Researcher: This site mixes oily side chains with charges of both signs, so a binder has to cover the former without stranding the latter. The target is a DUF1491 domain-containing protein from Alphaproteobacteria, and the binder is an antibody Fv, numbered sequentially along each chain.

Target: MSINSDFIVAAFIRETRKRFLDTYLIRRGDKSSGEIFLKLNNLDGFSKIYTYKKTKTSDPWEPYSSSDWEEEKVIKSKLNKIVNIDQDIWVIELDDKKGNSPNF

Starting binder: VH: EVQLVESGPGLVKPSETLSLTCTVSRFSLRPQTVTWIRQPPGKGLEWIGGINTKEWDSYSSWAKSRVTISVDTSKNQFSLKLSSVTAADTAVYYCARNEEDDMSFGSGEALWGQGTLVTVSS VL: DIQMTQSPSSLSASVGDRVTITCQSIKSSSGFRLGWYQQKPGKAPKLLIYETSNLQSGVPSRFSGSGSGTDFTLTISSLQPEDFATYYCAGDPNYGVKITFGQGTKVEIK

Modelled complex:
Amino acid sequence: MSINSDFIVAAFIRETRKRFLDTYLIRRGDKSSGEIFLKLNNLDGFSKIYTYKKTKTSDPWEPYSSSDWEEEKVIKSKLNKIVNIDQDIWVIELDDKKGNSPNF
Amino acid sequence: EVQLVESGPGLVKPSETLSLTCTVSRFSLRPQTVTWIRQPPGKGLEWIGGINTKEWDSYSSWAKSRVTISVDTSKNQFSLKLSSVTAADTAVYYCARNEEDDMSFGSGEALWGQGTLVTVSS
Amino acid sequence: DIQMTQSPSSLSASVGDRVTITCQSIKSSSGFRLGWYQQKPGKAPKLLIYETSNLQSGVPSRFSGSGSGTDFTLTISSLQPEDFATYYCAGDPNYGVKITFGQGTKVEIK
């Protein structure tokens, strides 16, 4: 049985805050099985999207659609499209000036 | 404590744009969400839409074509513009937010402004 | 938008009565959050219950909320004179993306 999505989100937010990174719950999704999307914001006008892979034992955050930094407007548009297709998903935002990978 | 105050003109002519501002009285370091709700005289509450300080917004289906909600974080102000008003838009307009600083909508709006009546009349 | 339906639209009751108001959505979700609000004439709504069953600070314990899936209930165990008001449920069974109010339930003195 896989770990519930709400637990993964809560644990991630707690872990990032321990590291003094600002993390925000933008949208709640399905408690048990909602897909989890992370917007990594470099606070310089660019962001990346990651998705969480429950089946991996290490480095569960994988780039979604592109591994390049993209403008905020483009990233928001991509996330809005994902939400329109699947309303069960979670969206969280991690603010990190250094742009470090969310895989700690 | 934290207070919300709606402000704007009480009378708006048909076909014009209704503009309201919600001012939050206390500075907060955490992002926050403000929603707009209206209540026509003698009728129930109707959610219009909301925005958070990360500029994620959401609108009711009827509002998408006529309403723009925005935020100015440097002034702790949230704004609502409703275009092409008719008599049906006459209502008390409220701004509200949750006390938990949850950026998602619908977590429980504990803090409400006093409301401002807007009348649409020629 | 997902509709929230309250029952009844009005009721008459006496002080001391147990009052039950229901709210129903046409869709359920595991992340759904439902609130209950009280409104008196000329005043802004007041939050009573958040996340289905949690009592807001400063709200008397005679108020309680319950429910799951699509069916939710506000109960006032022993009605008091100050409880005559209109009650609204609000939530978004689509994971808290939007807020939808029920049409309201007016509780009147018998």
């Amino acid at each position: 049985m896989s770990i519930n999505s709400d637990f993964i989100v809560a644990a991630f937010i707690r872990e990032t805050r321990k590291r003094f990174l600002d993390t925000y719950l933008i949208r709640r999704g399905d408690k048990s099985s909602g897909e989890i999307f992370l917007k990594l914001n470099n606070l310089d006008g660019f962001s990346k999207i990651y998705t969480y892979k429950k089946t991996k034992t290490s480095d569960p955050w994988e780039p979604y659609s592109s591994s390049d930094w993209e403008e905020e407007k483009v990233i928001k548009s991509k996330l809005n499209k994902i939400v329109n297709i699947d309303q069960d998903i979670w969206v969280i935002e991690l603010d990190d000036k250094k742009g470090n990978s969310p895989n700690f | 404590e934290v207070q919300l105050v709606e402000s704007g003109p009480g009378l708006v002519k048909p076909s014009e744009t209704l503009s309201l501002t919600c001012t939050v009285s206390r500075f907060s370091l955490r992002p926050q969400t403000v929603t707009w709700i209206r209540q026509p005289p003698g009728k129930g509450l109707e959610w219009i839409g909301g925005i958070n300080t990360k500029e994620w917004d959401s609108y009711s289906s009827w509002a998408k074509s006529r309403v723009t909600i925005s935020v100015d974080t440097s002034k702790n102000q949230f704004s609502l513009k409703l275009s092409s008003v008719t008599a049906a838009d006459t209502a008390v307009y409220y701004c509200a937010r949750n006390e938990e600083d949850d950026m998602s909508f619908g977590s429980g709006e504990a803090l409400w402004g006093q409301g401002t009546l807007v009348t649409v009349s020629s | 938008d997902i509709q929230m339906t309250q029952s009844p639209s009005s009721l008459s009751a006496s002080v001391g009565d147990r009052v039950t108001i229901t709210c129903q959505s046409i869709k359920s979700s595991s992340g759904f959050r439902l609130g209950w609000y009280q409104q008196k004439p000329g005043k802004a709504p007041k939050l009573l219950i958040y996340e289905t069953s949690n009592l807001q600070s400063g709200v008397p314990s005679r108020f309680s909320g319950s429910g799951s899936g699509t069916d939710f209930t506000l109960t006032i165990s022993s009605l008091q004179p100050e409880d005559f008001a209109t009650y609204y449920c609000a939530g978004d069974p689509n994971y808290g993306v939007k807020i939808t109010f029920g049409q309201g339930t007016k509780v009147e003195i018998k």

Modeller: The structures and binding effects here may be plausible, but all are computed, not measured.

Researcher: How does binding shift, if at all, with heavy-chain aspartate 102 to proline?

Modeller: It shifts upward in the prediction, making this the running best. Asp102, in CDR-H3, forms a salt bridge with target Arg28, whereas proline has no lasting contact. The contacts don't explain the gain, though proline may stiffen the loop in a useful shape.

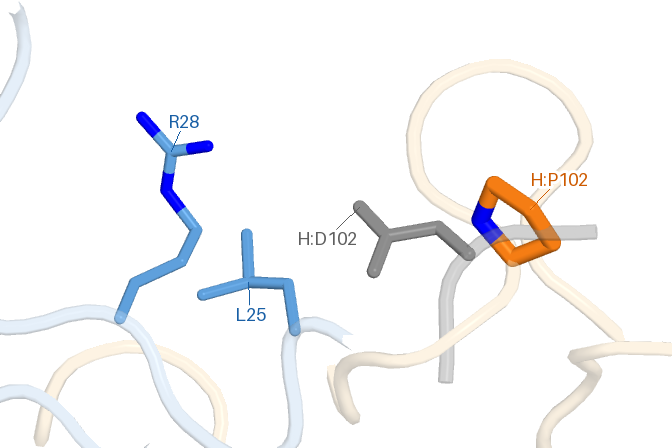
Heavy-chain aspartate 102 to proline near target Leu25 and Arg28, with the old side chain gray, the new orange and target residues blue. These views use one predicted model apiece and draw its polar contacts as dashes; some don't hold up in repeat predictions, and the text doesn't count them.

Researcher: Tell me what heavy-chain tryptophan 56 to tyrosine does to affinity.

Modeller: It lowers predicted affinity sharply. Trp56, in CDR-H2, rests against target Ile26 and Leu79, and with tyrosine no reliable pose emerges. The smaller, more polar ring probably covers this oily patch poorly. Tryptophan stays.

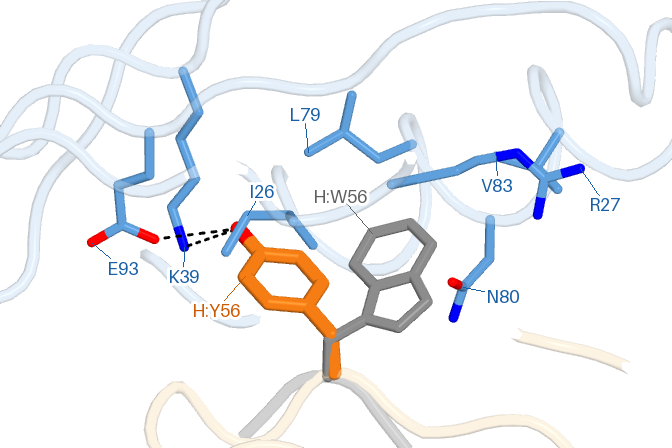
Heavy-chain tryptophan 56 to tyrosine, with target Ile26, Lys39 and Leu79.

Researcher: Is heavy-chain proline 31 to leucine, with lysine 54 to arginine, worth pursuing?

Modeller: Yes, it is predicted to bind better, and both replacements carry forward. In CDR-H1, Pro31 lies against target Tyr24, while leucine reaches Ile26, a natural hydrophobic partner. In CDR-H2, arginine keeps lysine's contacts, including packing against target Tyr24 and Ile26 and salt bridges to Glu93 and Asp95. Either replacement could be responsible.

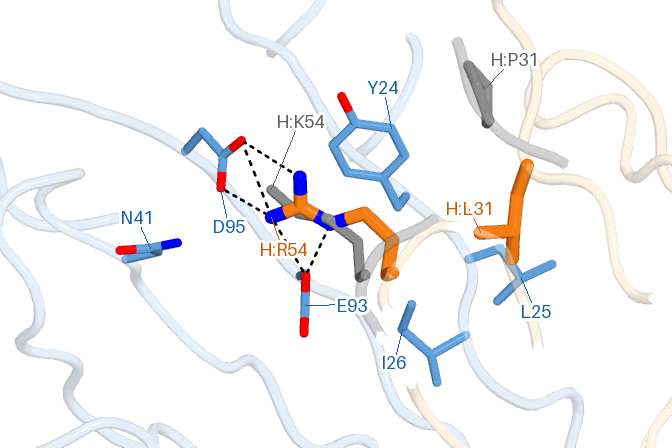
Heavy-chain proline 31 to leucine and lysine 54 to arginine, with target Tyr24, Ile26, Glu93 and Asp95.

Researcher: Does heavy-chain leucine 31 to serine, with glutamate 55 to glutamine, improve or worsen binding?

Modeller: It worsens predicted binding greatly, leaving no dependable pose. Serine lacks the hydrocarbon that Leu31 lays against target Ile26. Glu55, in CDR-H2, only grazes target Lys76, but glutamine removes a charge that may attract it. Neither is kept.

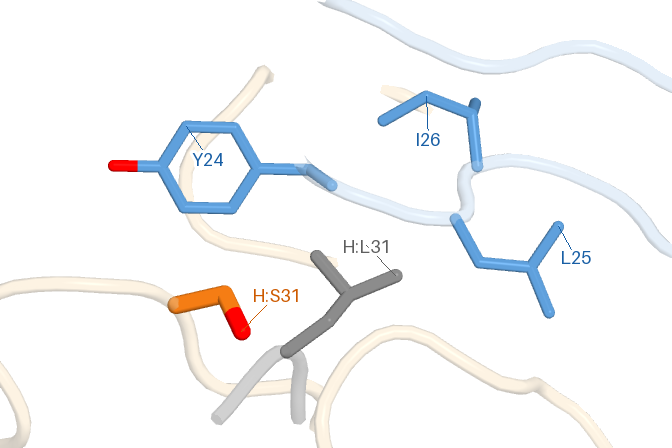
Heavy-chain leucine 31 to serine, with target Tyr24, Leu25 and Ile26.

Researcher: Does heavy-chain methionine 103 to phenylalanine make the association less stable?

Modeller: No, predicted stability is about the same, so methionine stays. In the running best this CDR-H3 residue leans on target Arg14, and the ring extends along that helix to Ile13 and Arg17. Broader contact alone apparently buys little here.

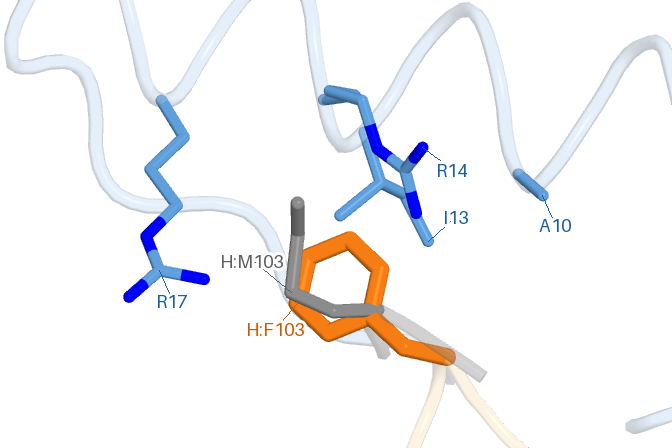
Heavy-chain methionine 103 to phenylalanine, with target Ile13, Arg14 and Arg17.

Researcher: Does heavy-chain asparagine 52 to aspartate enhance binding?

Modeller: No, it reduces predicted binding severely and is dropped. Asn52, in CDR-H2, just brushes target Ile26, yet aspartate yields no credible pose. So faint a contact explains little, but a charge beside an oily side chain may be costly to bury.

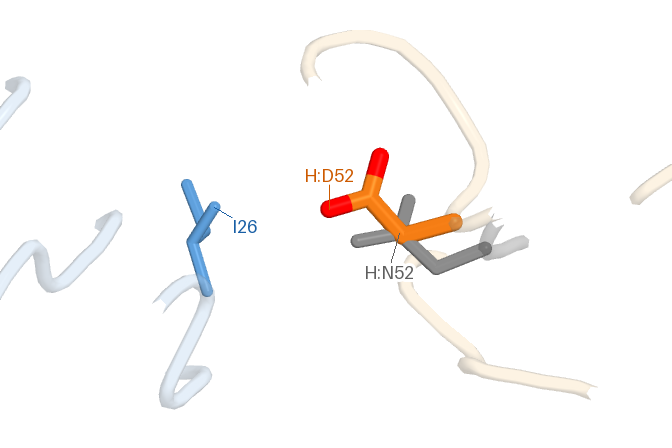
Heavy-chain asparagine 52 to aspartate, with target Ile26.

Researcher: How does binding shift with heavy-chain leucine 29 to serine and arginine 30 to tyrosine, plus light-chain tyrosine 95 to leucine?

Modeller: Upward in the model, and all three enter the running best. In CDR-L3, Tyr95 sits against target Arg28, whereas leucine lies along the strand at Leu25, Ile26 and Arg27, which may suit its branched, nonpolar shape. The CDR-H1 positions go from no stable contact to light touches, Ser29 on target Tyr24 and Tyr30 on Arg17. No single replacement can take the credit.

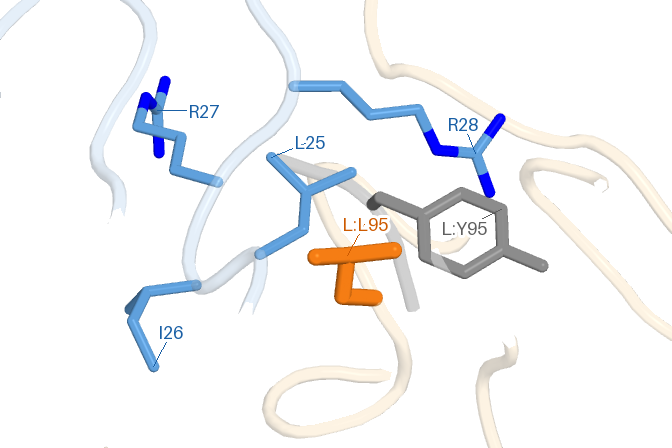
Light-chain tyrosine 95 to leucine, with target Leu25, Ile26, Arg27 and Arg28.

Researcher: What does heavy-chain methionine 103 to glutamate, with light-chain serine 29 to valine and lysine 98 to leucine, do to affinity?

Modeller: It raises predicted affinity, and all three carry forward. Met103, by now against target Ile13, gives way to a glutamate that forms a salt bridge with Arg14. In CDR-L1, valine has less contact with target Gln87 than serine does, and position 98 in CDR-L3 has no lasting contact either way. The charge pairing is a plausible cause, but it isn't isolated.

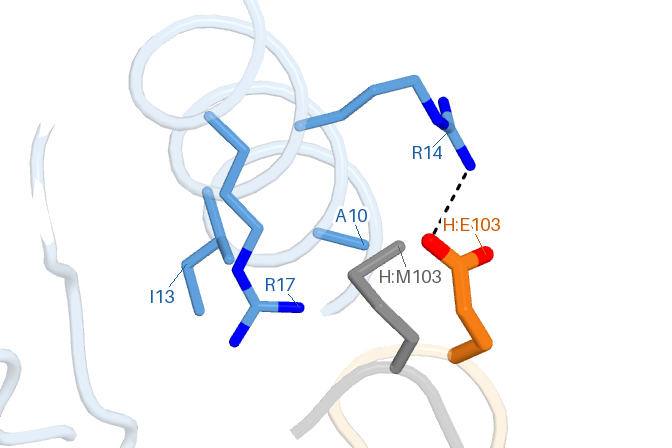
Heavy-chain methionine 103 to glutamate, with target Ile13, Arg14 and Arg17.

Researcher: Is heavy-chain arginine 54 to glycine, glutamate 103 to leucine and glycine 106 to leucine a candidate worth pursuing?

Modeller: No, it is predicted to bind far worse, with no trustworthy pose. It strips the charges that pair Arg54 with target Glu93 and Asp95, and Glu103 with target Arg14. It also adds bulk in CDR-H3 where Gly106 skims target Arg28. Any of these could hurt.

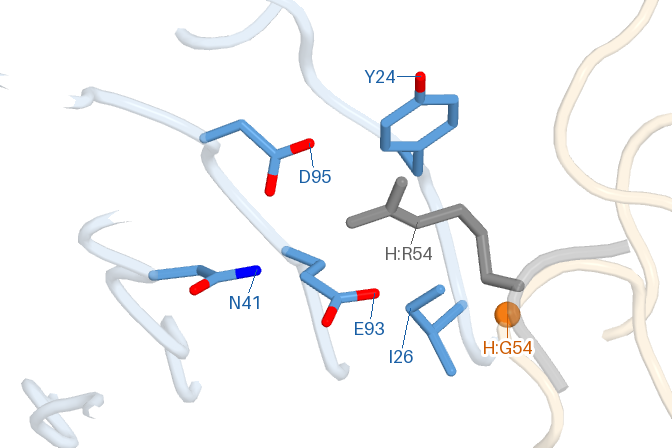
Heavy-chain arginine 54 to glycine, laid onto the earlier design's pose, with target Tyr24, Glu93 and Asp95.

Researcher: Does heavy-chain glutamine 32 to asparagine and tryptophan 56 to tyrosine, with light-chain glycine 96 to proline, improve or worsen binding?

Modeller: It worsens it greatly in the prediction, so none is kept. Tyr56 holds on to target Ile26 and Lys76 and hydrogen-bonds to Lys39, but loses tryptophan's contact with Leu79 and its hydrogen bond to Glu93. Pro96, in CDR-L3, fits more closely than glycine against target Asn80, Val83 and Asn84, without rescuing the candidate. Position 32, in CDR-H1, stays uninvolved.

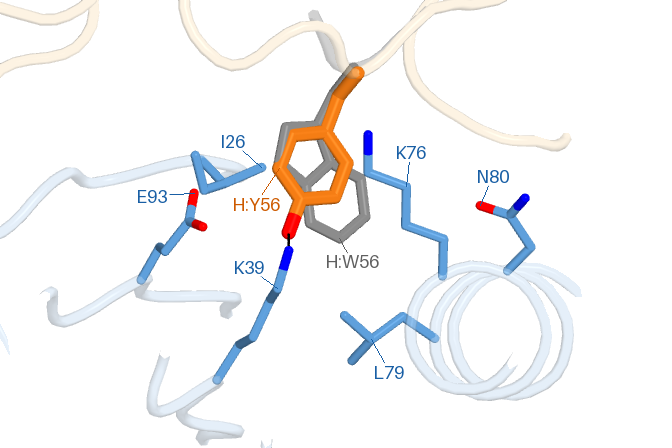
Heavy-chain tryptophan 56 to tyrosine, with target Lys39, Leu79 and Glu93.

Researcher: Does heavy-chain tryptophan 56 to tyrosine and alanine 110 to tyrosine, with light-chain asparagine 94 to serine, make the association less stable?

Modeller: Yes, it is modelled as less stable and set aside. Here Tyr56 hydrogen-bonds to both target Lys39 and Glu93, but again misses Leu79, suggesting polar bonds don't replace that packing. In CDR-L3, serine loses Asn94's hydrogen bond to the target Arg28 backbone and scarcely reaches Arg27. Position 110, in CDR-H3, engages nothing.

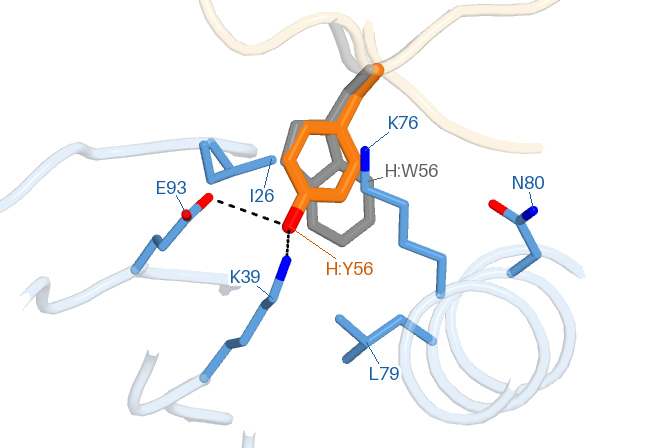
Heavy-chain tryptophan 56 to tyrosine, with target Ile26, Lys39, Leu79 and Glu93.

Researcher: Does heavy-chain tyrosine 30 to isoleucine and leucine 31 to proline, with light-chain serine 28 to glycine, enhance binding?

Modeller: No, predicted binding falls, and the running best stands. Leu31 now spans target Tyr24 and Ile26, while proline reaches only Tyr24. Ile30, like tyrosine, makes only glancing contact, and Gly28 in CDR-L1 preserves the backbone hydrogen bond to target Gln87. Lost cover of Ile26 may matter, though heavy-chain Glu100 also loses its salt bridge to target Arg28.

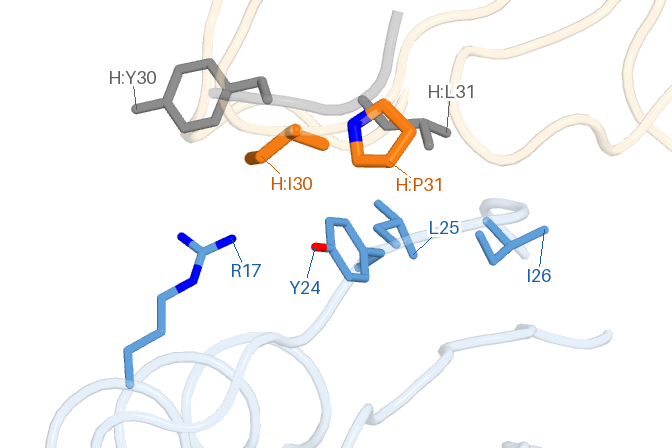
Heavy-chain leucine 31 to proline and tyrosine 30 to isoleucine, with target Arg17, Tyr24 and Ile26.

Researcher: How does binding shift with heavy-chain arginine 54 to tyrosine and glycine 106 to tyrosine, plus light-chain serine 30 to leucine?

Modeller: Steeply downward in the model, with no convincing pose, so all are dropped. Tyrosine cannot replace Arg54's salt bridges to target Glu93 and Asp95, and a ring at 106 may crowd target Arg28. In CDR-L1, leucine lacks the hydroxyl that Ser30 offers target Asp88. Their separate effects are unknown.

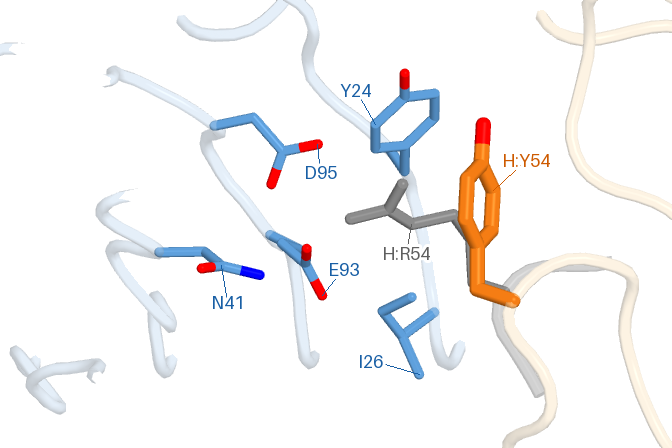
Heavy-chain arginine 54 to tyrosine, with target Tyr24, Glu93 and Asp95.

Researcher: What does heavy-chain glutamate 100 to aspartate, with light-chain aspartate 92 to tyrosine and leucine 95 to lysine, do to affinity?

Modeller: It lowers predicted affinity markedly, and nothing is kept. Glu100 in CDR-H3 and Asp92 in CDR-L3 both form salt bridges with target Arg28, and neither the shorter acid nor the neutral tyrosine does. Lys95 loses leucine's packing and backbone hydrogen bond at target Arg27, perhaps through charge repulsion.

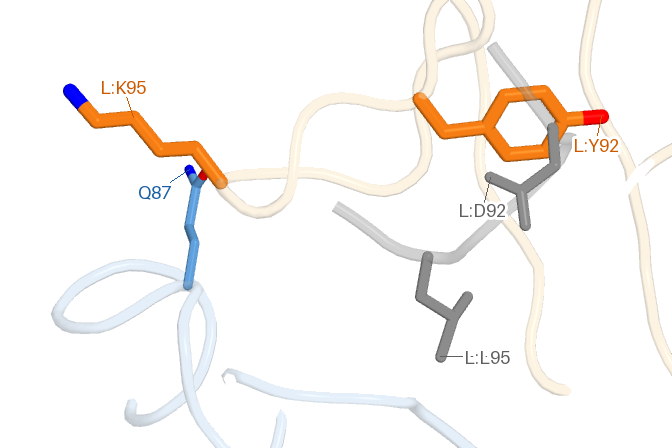
Light-chain leucine 95 to lysine and aspartate 92 to tyrosine, with the old binder laid onto the new pose and target Gln87 drawn.

Researcher: Is heavy-chain tryptophan 56 to tyrosine, with asparagine 98 to alanine, worth pursuing?

Modeller: No, it is expected to bind worse. Tyr56 again bonds to target Lys39 and Glu93 while leaving Leu79 uncovered. Position 98, in CDR-H3, has no regular contact before or after, although the salt bridge from nearby Glu100 to target Arg28 disappears, so an indirect effect is possible.

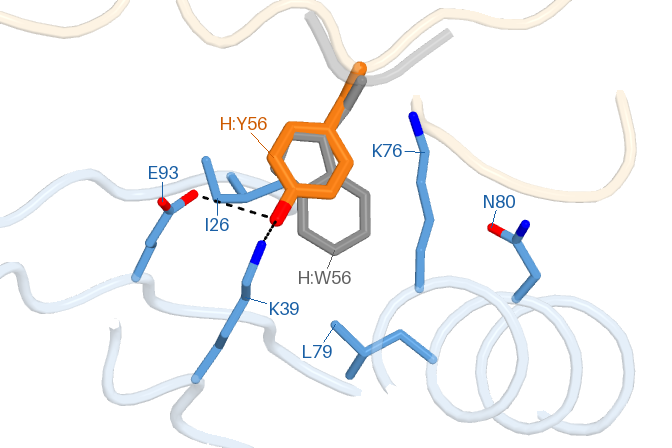
Heavy-chain tryptophan 56 to tyrosine, with target Lys39, Lys76, Leu79 and Glu93.

Researcher: Does heavy-chain tryptophan 56 to lysine and phenylalanine 105 to leucine, with light-chain valine 29 to histidine, improve or worsen binding?

Modeller: It worsens predicted binding drastically, and no pose is reliable. Lysine puts a positive charge near target Lys39 and Lys76. Phe105, in CDR-H3, nestles among target Asp6, Val9, Ala10, Leu25, Arg28 and Trp90, a largely nonpolar space that leucine may underfill. Val29 hardly meets target Gln87, so histidine's part is unclear. All are discarded.

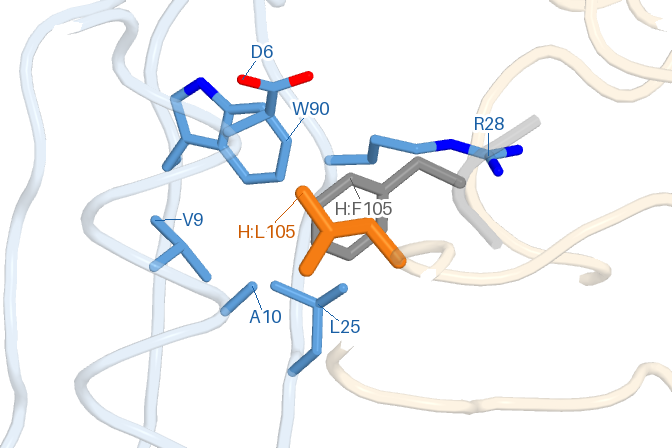
Heavy-chain phenylalanine 105 to leucine, with target Val9, Ala10, Leu25 and Trp90.

Researcher: Does light-chain phenylalanine 32 to histidine, glutamate 51 to leucine and asparagine 94 to aspartate make the association less stable?

Modeller: Yes, predicted stability drops. Phe32, in CDR-L1, covers target Arg28, Gly29, Asp30, Gln87 and Asp88, while histidine holds none of them. Leucine removes the salt bridge from Glu51, in CDR-L2, to target Arg28. Asp94 trades asparagine's hydrogen bond for a salt bridge with target Arg27, apparently too little compensation. The running best stands.

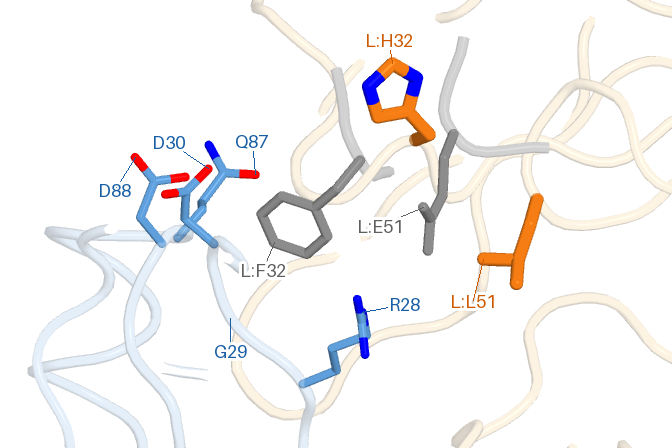
Light-chain phenylalanine 32 to histidine and glutamate 51 to leucine, with target Arg28, Asp30, Gln87 and Asp88.

Researcher: Which design comes out best overall?

Modeller: The one completed by heavy-chain Glu103 and light-chain Val29 and Leu98. It also carries heavy-chain Ser29, Tyr30, Leu31, Arg54 and Pro102, and light-chain Leu95. It is predicted to bind far better than the start, with moderate confidence in its interface.

Final binder: VH: EVQLVESGPGLVKPSETLSLTCTVSRFSSYLQTVTWIRQPPGKGLEWIGGINTREWDSYSSWAKSRVTISVDTSKNQFSLKLSSVTAADTAVYYCARNEEDPESFGSGEALWGQGTLVTVSS VL: DIQMTQSPSSLSASVGDRVTITCQSIKSVSGFRLGWYQQKPGKAPKLLIYETSNLQSGVPSRFSGSGSGTDFTLTISSLQPEDFATYYCAGDPNLGVLITFGQGTKVEIK

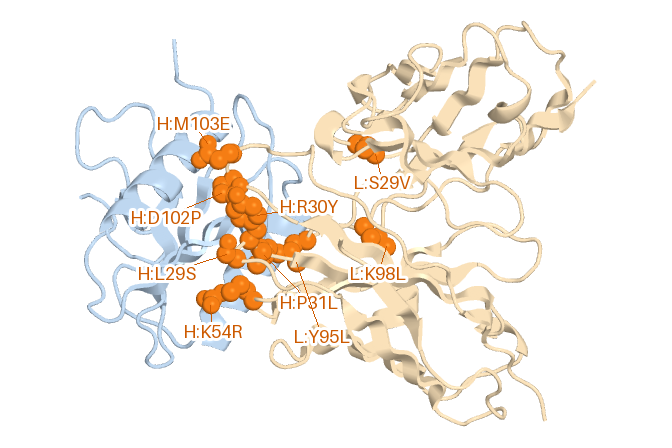
The whole final complex, target pale blue and binder pale orange, with side chains that differ from the start as orange spheres.

Researcher: So what does this target want from a binder?

Modeller: The predictions favor hydrophobic cover with matched charges around it. On the heavy chain, that means tryptophan at 56 across target Ile26 and Leu79, leucine at 31 over Tyr24 and Ile26, and phenylalanine at 105 beside Val9 and Trp90. Light-chain Phe32 covers the target loops, and Leu95 lies along Arg27.

For charge, they favor a long basic side chain at heavy-chain 54 facing target Glu93 and Asp95, heavy-chain Glu103 facing Arg14, and acids around target Arg28 from heavy-chain Glu100 and light-chain Glu51 and Asp92. Light-chain Ser30 and Asn94 supply hydrogen bonds.

Single replacements give the firmest guidance, all on the heavy chain: prefer proline to aspartate at 102, and avoid tyrosine at 56 and aspartate at 52. More tentatively, since they come from combined replacements, the predictions argue against shrinking heavy-chain 31, neutralizing heavy-chain 54, enlarging heavy-chain Gly106 or removing the acids that hold target Arg28.